# Mutating a nanobody against a Nesterenkonia CGNR zinc finger protein

The target is a zinc finger CGNR domain-containing protein from Nesterenkonia.

Target sequence: MENWLFIGGFASLDLVNTKRDRWSATPRETLTTPASITRWADAQGFGPHAFCAGDRELEEVRQFREALYALVMSPKGPARSVDIDLINQHACSLPGALLQKAPREQGGVVTRPAVGSVSNLLTVLAHEFIWMVGEYGTGKVKECEHERCGLVFVDASRGMKRRWCSMRRCGNRAKVQRHAQKGQPAQIQE

Starting nanobody (numbered sequentially, as is the target): QVQLVESGGGLVQPGGSLRLSCAASGFTFSSYVMNWYRQVPGQGLEWVTSIGGLGYKIYADSVKGRFTVSRDNPKSTVSLQMNSLKPEDTGVYYCMAWELHPSGPYHWGQGTQVTVSS

Structure prediction before any mutation:
Amino acid sequence: MENWLFIGGFASLDLVNTKRDRWSATPRETLTTPASITRWADAQGFGPHAFCAGDRELEEVRQFREALYALVMSPKGPARSVDIDLINQHACSLPGALLQKAPREQGGVVTRPAVGSVSNLLTVLAHEFIWMVGEYGTGKVKECEHERCGLVFVDASRGMKRRWCSMRRCGNRAKVQRHAQKGQPAQIQE
Amino acid sequence: QVQLVESGGGLVQPGGSLRLSCAASGFTFSSYVMNWYRQVPGQGLEWVTSIGGLGYKIYADSVKGRFTVSRDNPKSTVSLQMNSLKPEDTGVYYCMAWELHPSGPYHWGQGTQVTVSS
Repeated sequence: MENWLFIGGFASLDLVNTKRDRWSATPRETLTTPASITRWADAQGFGPHAFCAGDRELEEVRQFREALYALVMSPKGPARSVDIDLINQHACSLPGALLQKAPREQGGVVTRPAVGSVSNLLTVLAHEFIWMVGEYGTGKVKECEHERCGLVFVDASRGMKRRWCSMRRCGNRAKVQRHAQKGQPAQIQE
Repeated sequence: QVQLVESGGGLVQPGGSLRLSCAASGFTFSSYVMNWYRQVPGQGLEWVTSIGGLGYKIYADSVKGRFTVSRDNPKSTVSLQMNSLKPEDTGVYYCMAWELHPSGPYHWGQGTQVTVSS
């Protein structure tokens, strides 16, 4: 199901989280059809889209997502050049093409990137990701510590103390579970 | 409301220097990526350089080694030092503020004219 969680702190990490249950032997794909891409983009806040995606674009988005995941969550070794090259390939598109309605004739205006294709979507996500890595490094990206979660997020807290995707979801579950395992017997005596 | 005001443009000979400034107000300056774009006559907008709130910088290949971007977060200003100017650097230079969201919004200033001509 498409119950997407937008808790990553960046849209690129929210894309990573469209593959659920990464902790398991059978992770769950939520981008199941080309139309899922358009619905995800709308839900993420890129606004209504008039673009269509086909099976080729679906595979492209999934490959891009997995490259992002590998770059932030690799457990060891240097980043693979194929993942770096894929991200950089998408980021090489001109930002000016996305800003062609900029303010040269209007002055002091607010504009938004044009996301009218999967290619445009991946370009804006690649740019966000590059800035996230440039400013924060990959070391601020964490996986939720709940054993049955697997969502990733940026820990922007002081001291890097955030452990879960949210307190409301996995933080509370872990505290209840720990209390039940460690503190059970007190009520029987006395 | 967000406001961005560019200054420092002018007429300069090839090989000369200019320093552009952008004064910002109406937002938490340190959390925004600040950008310089230029509108070259007869062409679309061209990205020049960007600087993040924590100091990460990137430059277009055409200006690397000649231009230096910097920011002063307490004064809410971003600056562009342009050295070794060429006629192809001529254009209207815009400051743009971006909150690091891929859907924007992008906030634009009014622009300042830079003309490089003998």

All structures and binding effects here are computed predictions, not measurements.

## 1. S103N

Binder S103, in CDR3, hydrogen-bonds through its backbone to target R112. S103N is predicted to leave binding essentially unchanged, so the starting design remains the current lead. Asparagine keeps that bond, adds one to the target's G45 backbone and rests against F46, but the extra contacts bring no clear benefit.

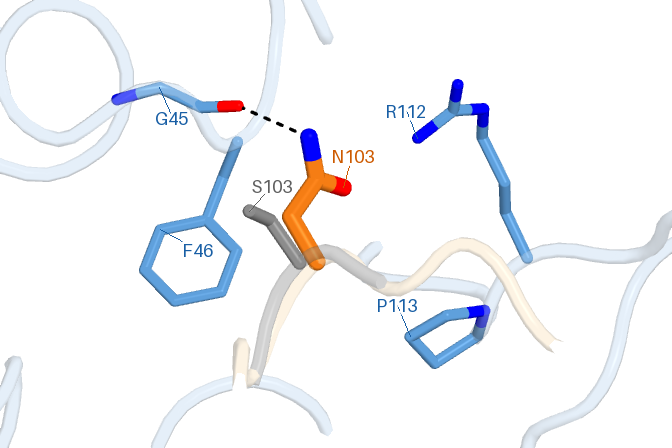
S103N with target G45, F46, R112 and P113, showing the old side chain in gray, the new in orange and the target in blue. In every panel, a dashed line is a polar contact in that particular model; the text follows the consensus of the predictions, so the two can differ.

## 2. Y56K

In CDR2, Y56 lies against target W131, G134 and E135, with a backbone hydrogen bond to E135. Here is the call for Y56K: predicted binding is sharply down. No reliable pose emerges. Lysine may be a poor substitute for the broad ring, despite the acidic neighbor.

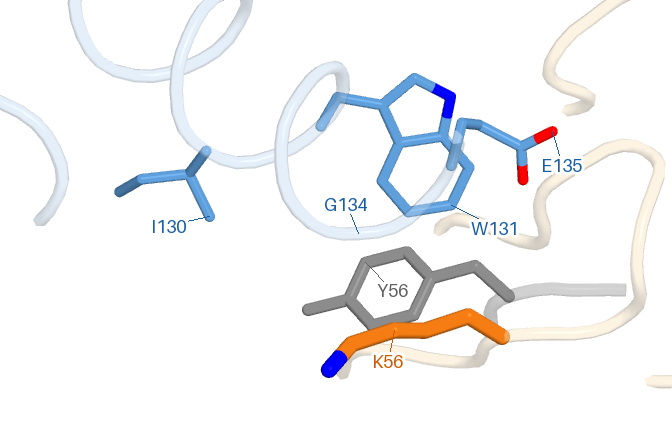
Y56K with target I130, W131, G134 and E135.

## 3. L54R + G104F

CDR2's L54 contacts target E135 and Y136 and bonds to E135 through its backbone, while CDR3's G104 only grazes R112 and P113. Set against the current lead, this variant is a weaker predicted binder.

Arginine keeps those contacts and adds a bond to E135's backbone, but sits near the positive target K140. Phenylalanine hardly reaches P113, and binder S103 loses its bond to R112. Charge repulsion or a disturbed CDR3 could be responsible.

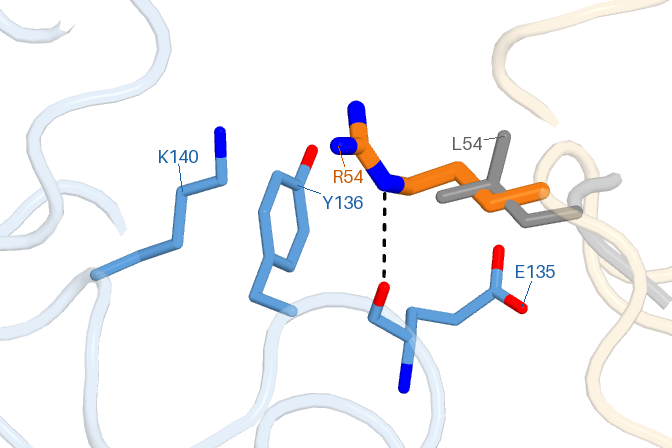
L54R with target E135, Y136 and K140.

## 4. G104N

Binder G104 sits at the fringe of target R112 and P113. Carrying G104N, the nanobody is expected to bind worse than the current lead. Asparagine makes no firmer contact, and binder W108 comes away from target L99. Glycine's backbone freedom may help CDR3 settle, which would also fit variant 3.

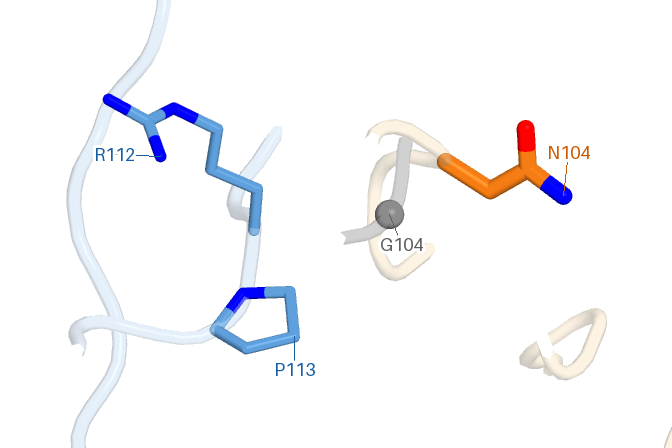
G104N with target R112 and P113.

## 5. G52R + S103E

CDR2's G52 just brushes target W131 and E135, and S103 has its backbone bond to R112. In predicted binding, this pair leaves the nanobody inferior to the current lead.

The binder docks differently. R52 forms salt bridges with target D14 and E128, hydrogen-bonds to Q44 and leans on F10, while E103 finds no stable partner. The salt bridges apparently do not make up for leaving the original arrangement.

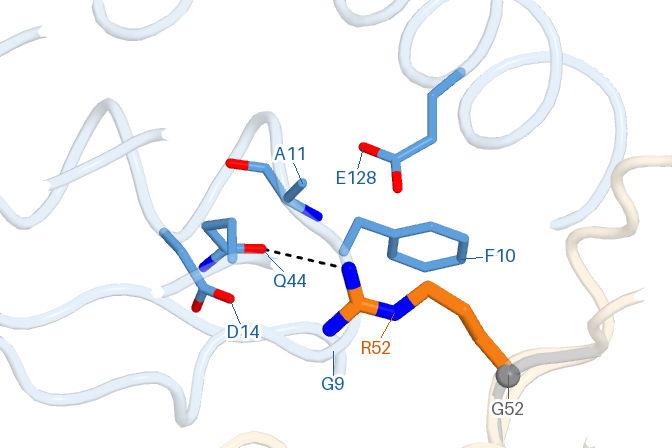
G52R with target F10, D14, Q44 and E128, the old binder overlaid on the new pose.

## 6. P105S

P105 in CDR3 rests on target R112. P105S reduces predicted binding. Serine only skims T111 and R112, and binder P102 loses contact with target V124 and E128. Proline probably provides both a packing surface and stiffness that positions the loop.

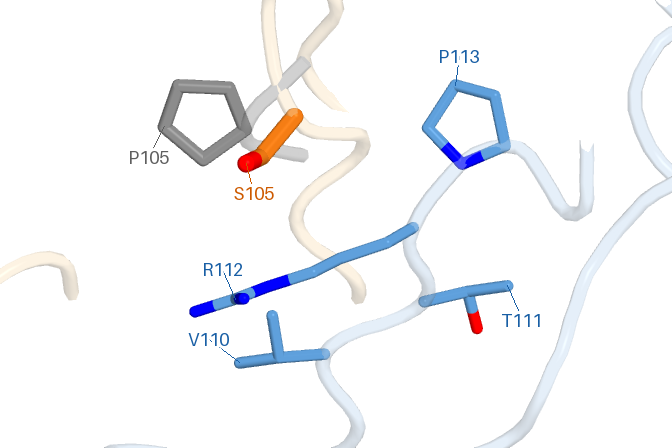
P105S with target V110, T111, R112 and P113.

## 7. Y56W

Binder Y56 covers target W131, G134 and E135. The call for Y56W is a steep drop in predicted binding, with no dependable pose. Aromatic character alone is apparently insufficient, and the larger ring may fit poorly against this helix.

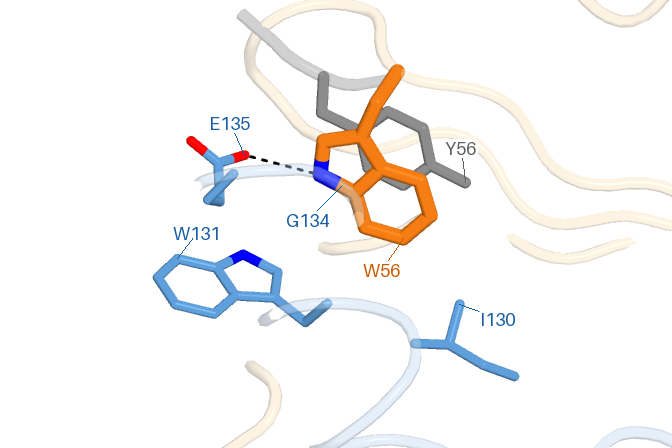
Y56W with target I130, W131, G134 and E135.

## 8. Y56I

This mutation replaces the same tyrosine over target W131, G134 and E135. The Y56I variant is modelled as a far weaker binder than the current lead. It has no convincing pose either, so hydrophobicity alone does not seem to satisfy this position.

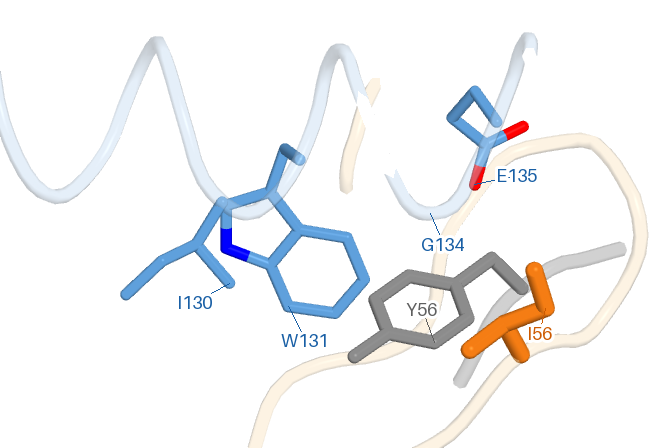
Y56I with target I130, W131, G134 and E135.

## 9. G52Y

Binder G52 makes only glancing contact with target W131 and E135. Carrying G52Y, the nanobody is predicted to bind far worse than the current lead, and cannot be placed with confidence. There may be little room for a side chain where CDR2 meets the helix.

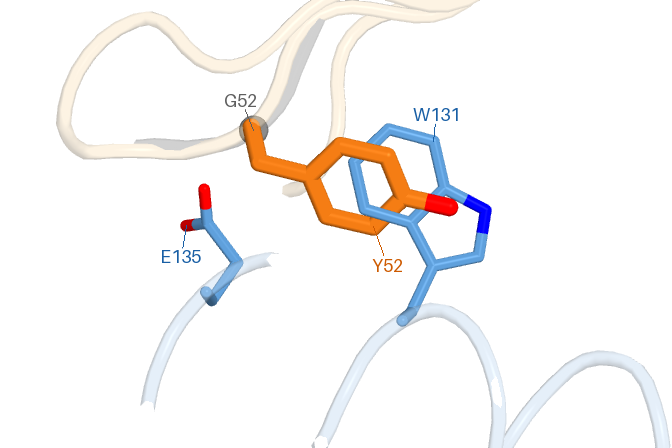
G52Y with target W131 and E135, overlaid on the earlier design's pose.

## 10. G52R + G53F

Binder G52 lies near target W131 and E135, and G53 bonds to E135 through its backbone. Together, the mutations make the nanobody far inferior to the current lead in predicted binding. No trustworthy pose results. Two bulky residues could crowd or reshape this turn, though their separate effects are unknown.

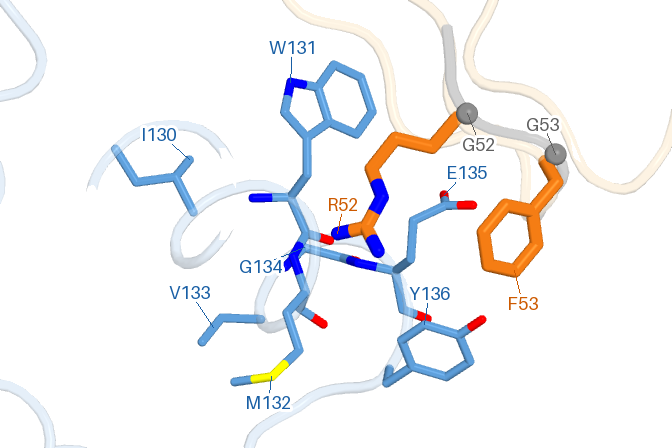
G52R + G53F with target residues I130 through Y136, overlaid on the earlier design's pose.

## 11. V33L + Y106Q

CDR1's V33 touches target W131. CDR3's Y106 sits on L99 and P113 and pairs backbone to backbone with T111. These mutations barely alter predicted binding, and the current lead stays.

Leucine still meets W131. Glutamine gives up the ring's packing but keeps the backbone pairing and adds a hydrogen bond to T111. Binder W98 shifts from target W131 to P113, binder H101 picks up G9 and F10, and binder W108 stops packing on T111. Gains and losses plausibly cancel.

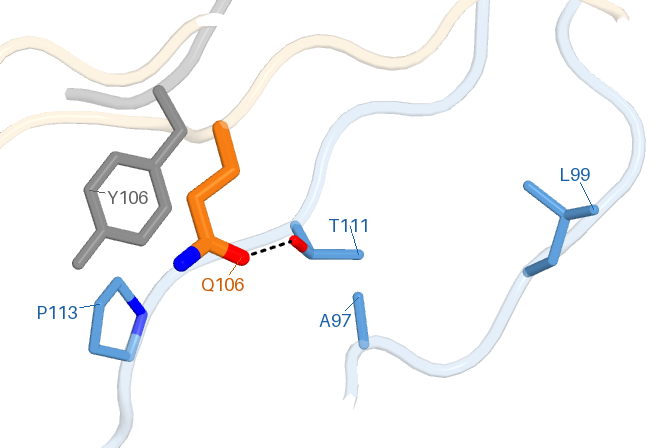
Y106Q with target A97, L99, T111 and P113.

## 12. S50V

S50 in CDR2 sits against target W131. The call for S50V is that predicted binding falls heavily. With no credible pose to inspect, the cause is uncertain, but branched valine may be too bulky beside the tryptophan.

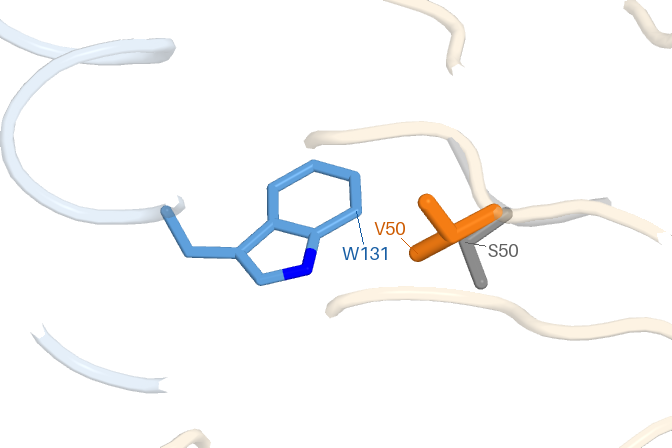
S50V with target W131, overlaid on the earlier design's pose.

## 13. P102A

CDR3's P102 nestles against target F46, V124 and E128. The P102A variant is a stronger predicted binder and becomes the current lead.

Alanine keeps those contacts, reaches L125 and makes a backbone hydrogen bond to E128. Binder Y106 also gains contact with target R112. Proline has no backbone NH, so the swap likely frees a donor for the glutamate while keeping a small nonpolar side chain.

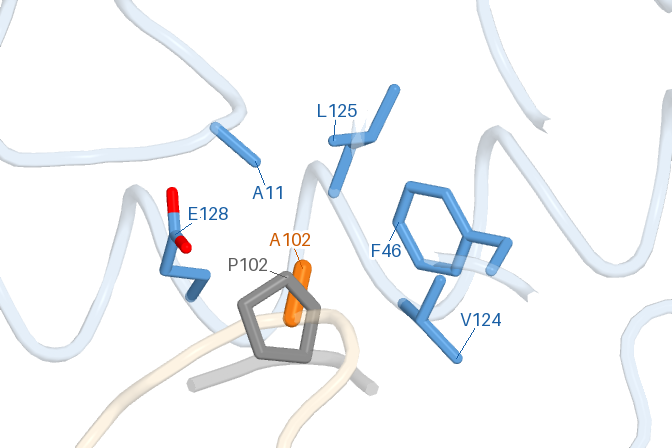
P102A with target A11, F46, V124, L125 and E128.

## 14. G52N

In the P102A background, binder G52 still lies at the edge of target W131 and E135. Carrying G52N, the nanobody is expected to bind much worse than the current lead, with no reliable pose. Even a modest side chain is costly, suggesting that the turn needs glycine's size or backbone angles.

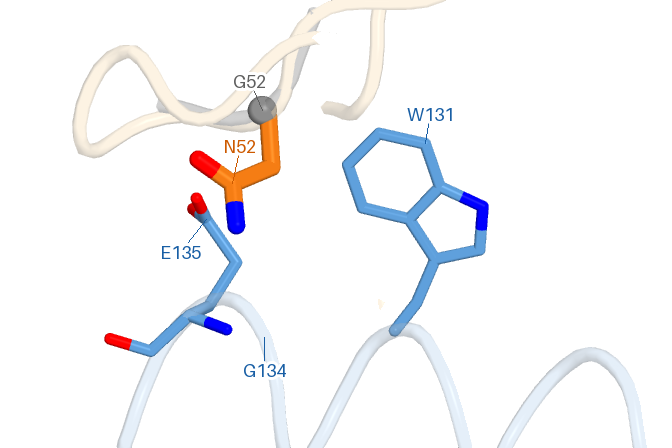
G52N with target W131, G134 and E135, overlaid on the earlier design's pose.

## 15. W98I

In the current lead, CDR3's W98 packs against target H127 and W131. In predicted binding, W98I makes the nanobody far inferior, and its placement becomes uncertain. Isoleucine probably cannot span the helix surface that the indole ring covers.

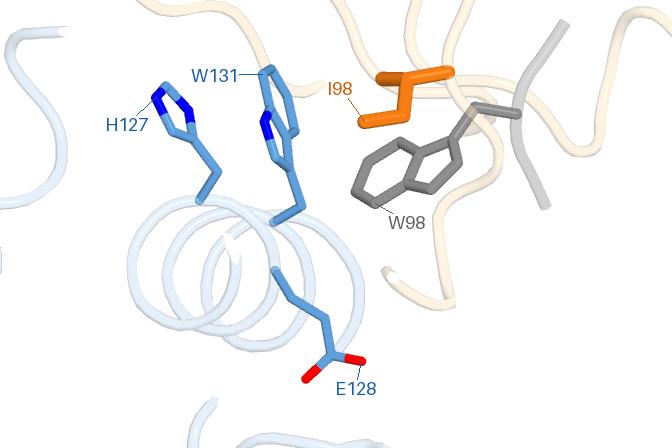
W98I with target H127, E128 and W131.

## 16. L54I + Y56R

Binder L54 now packs on target E135, Y56 covers W131, G134 and E135, and both bond to E135 through their backbones. This pair boosts predicted binding and becomes the current lead.

Isoleucine preserves leucine's contacts, while arginine only brushes I130, W131 and G134. Binder Y37 gains target L99, binder L100 trades F10 for E135, and binder H107 leaves V110. These contacts do not explain the gain, or why arginine is accepted where lysine was not. Neither mutation is tested alone, so neither can take the credit.

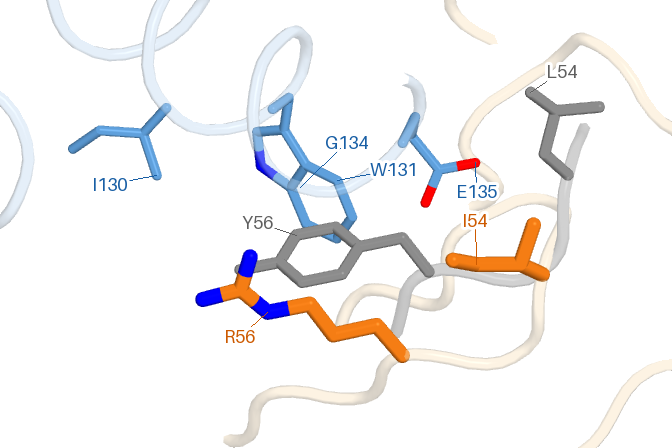
L54I + Y56R with target I130, W131, G134 and E135.

## The final design

The best design overall carries L54I + Y56R + P102A. It has a confidently modelled interface and is predicted to bind far better than the starting nanobody.

Final sequence: QVQLVESGGGLVQPGGSLRLSCAASGFTFSSYVMNWYRQVPGQGLEWVTSIGGIGRKIYADSVKGRFTVSRDNPKSTVSLQMNSLKPEDTGVYYCMAWELHASGPYHWGQGTQVTVSS

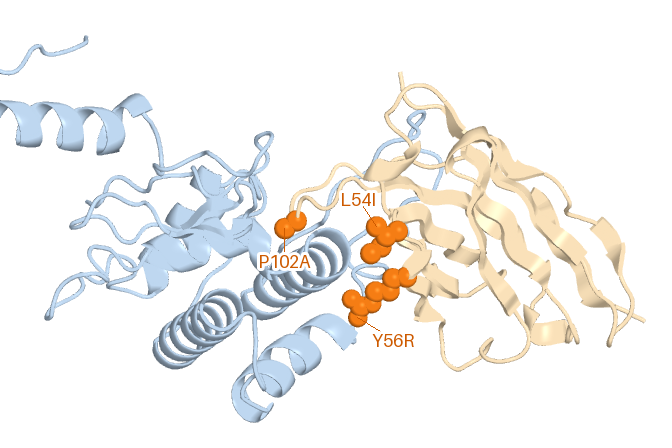
The final complex, with the target pale blue, the binder pale orange and the mutated side chains as orange spheres.

## What this target wants

The predictions favor a binder that grips two features. On the target's V124–E135 helix, binder V33, S50, I58, W98 and L100 surround W131, while the backbones of G53 and I54 bond to E135. Along the target's V109–P113 loop, binder Y106 and W108 pair with the backbone and cover nearby L99, and S103 and P105 engage R112.

The favored binder side chains are a large aromatic at 98, small serine at 50, glycine at 52 and 104, and proline at 105. Position 102 does better with alanine, which is small and offers a backbone NH to target E128. Asparagine at 103 is tolerated, as is V33L + Y106Q. At 54, the leads carry an aliphatic residue; at 56, tyrosine, or arginine alongside I54.

The predictions argue against added bulk at 50 and 52, shrinking W98, and lysine, tryptophan or isoleucine at 56. A positive charge near target K140 is also suspect, though it is never tested alone.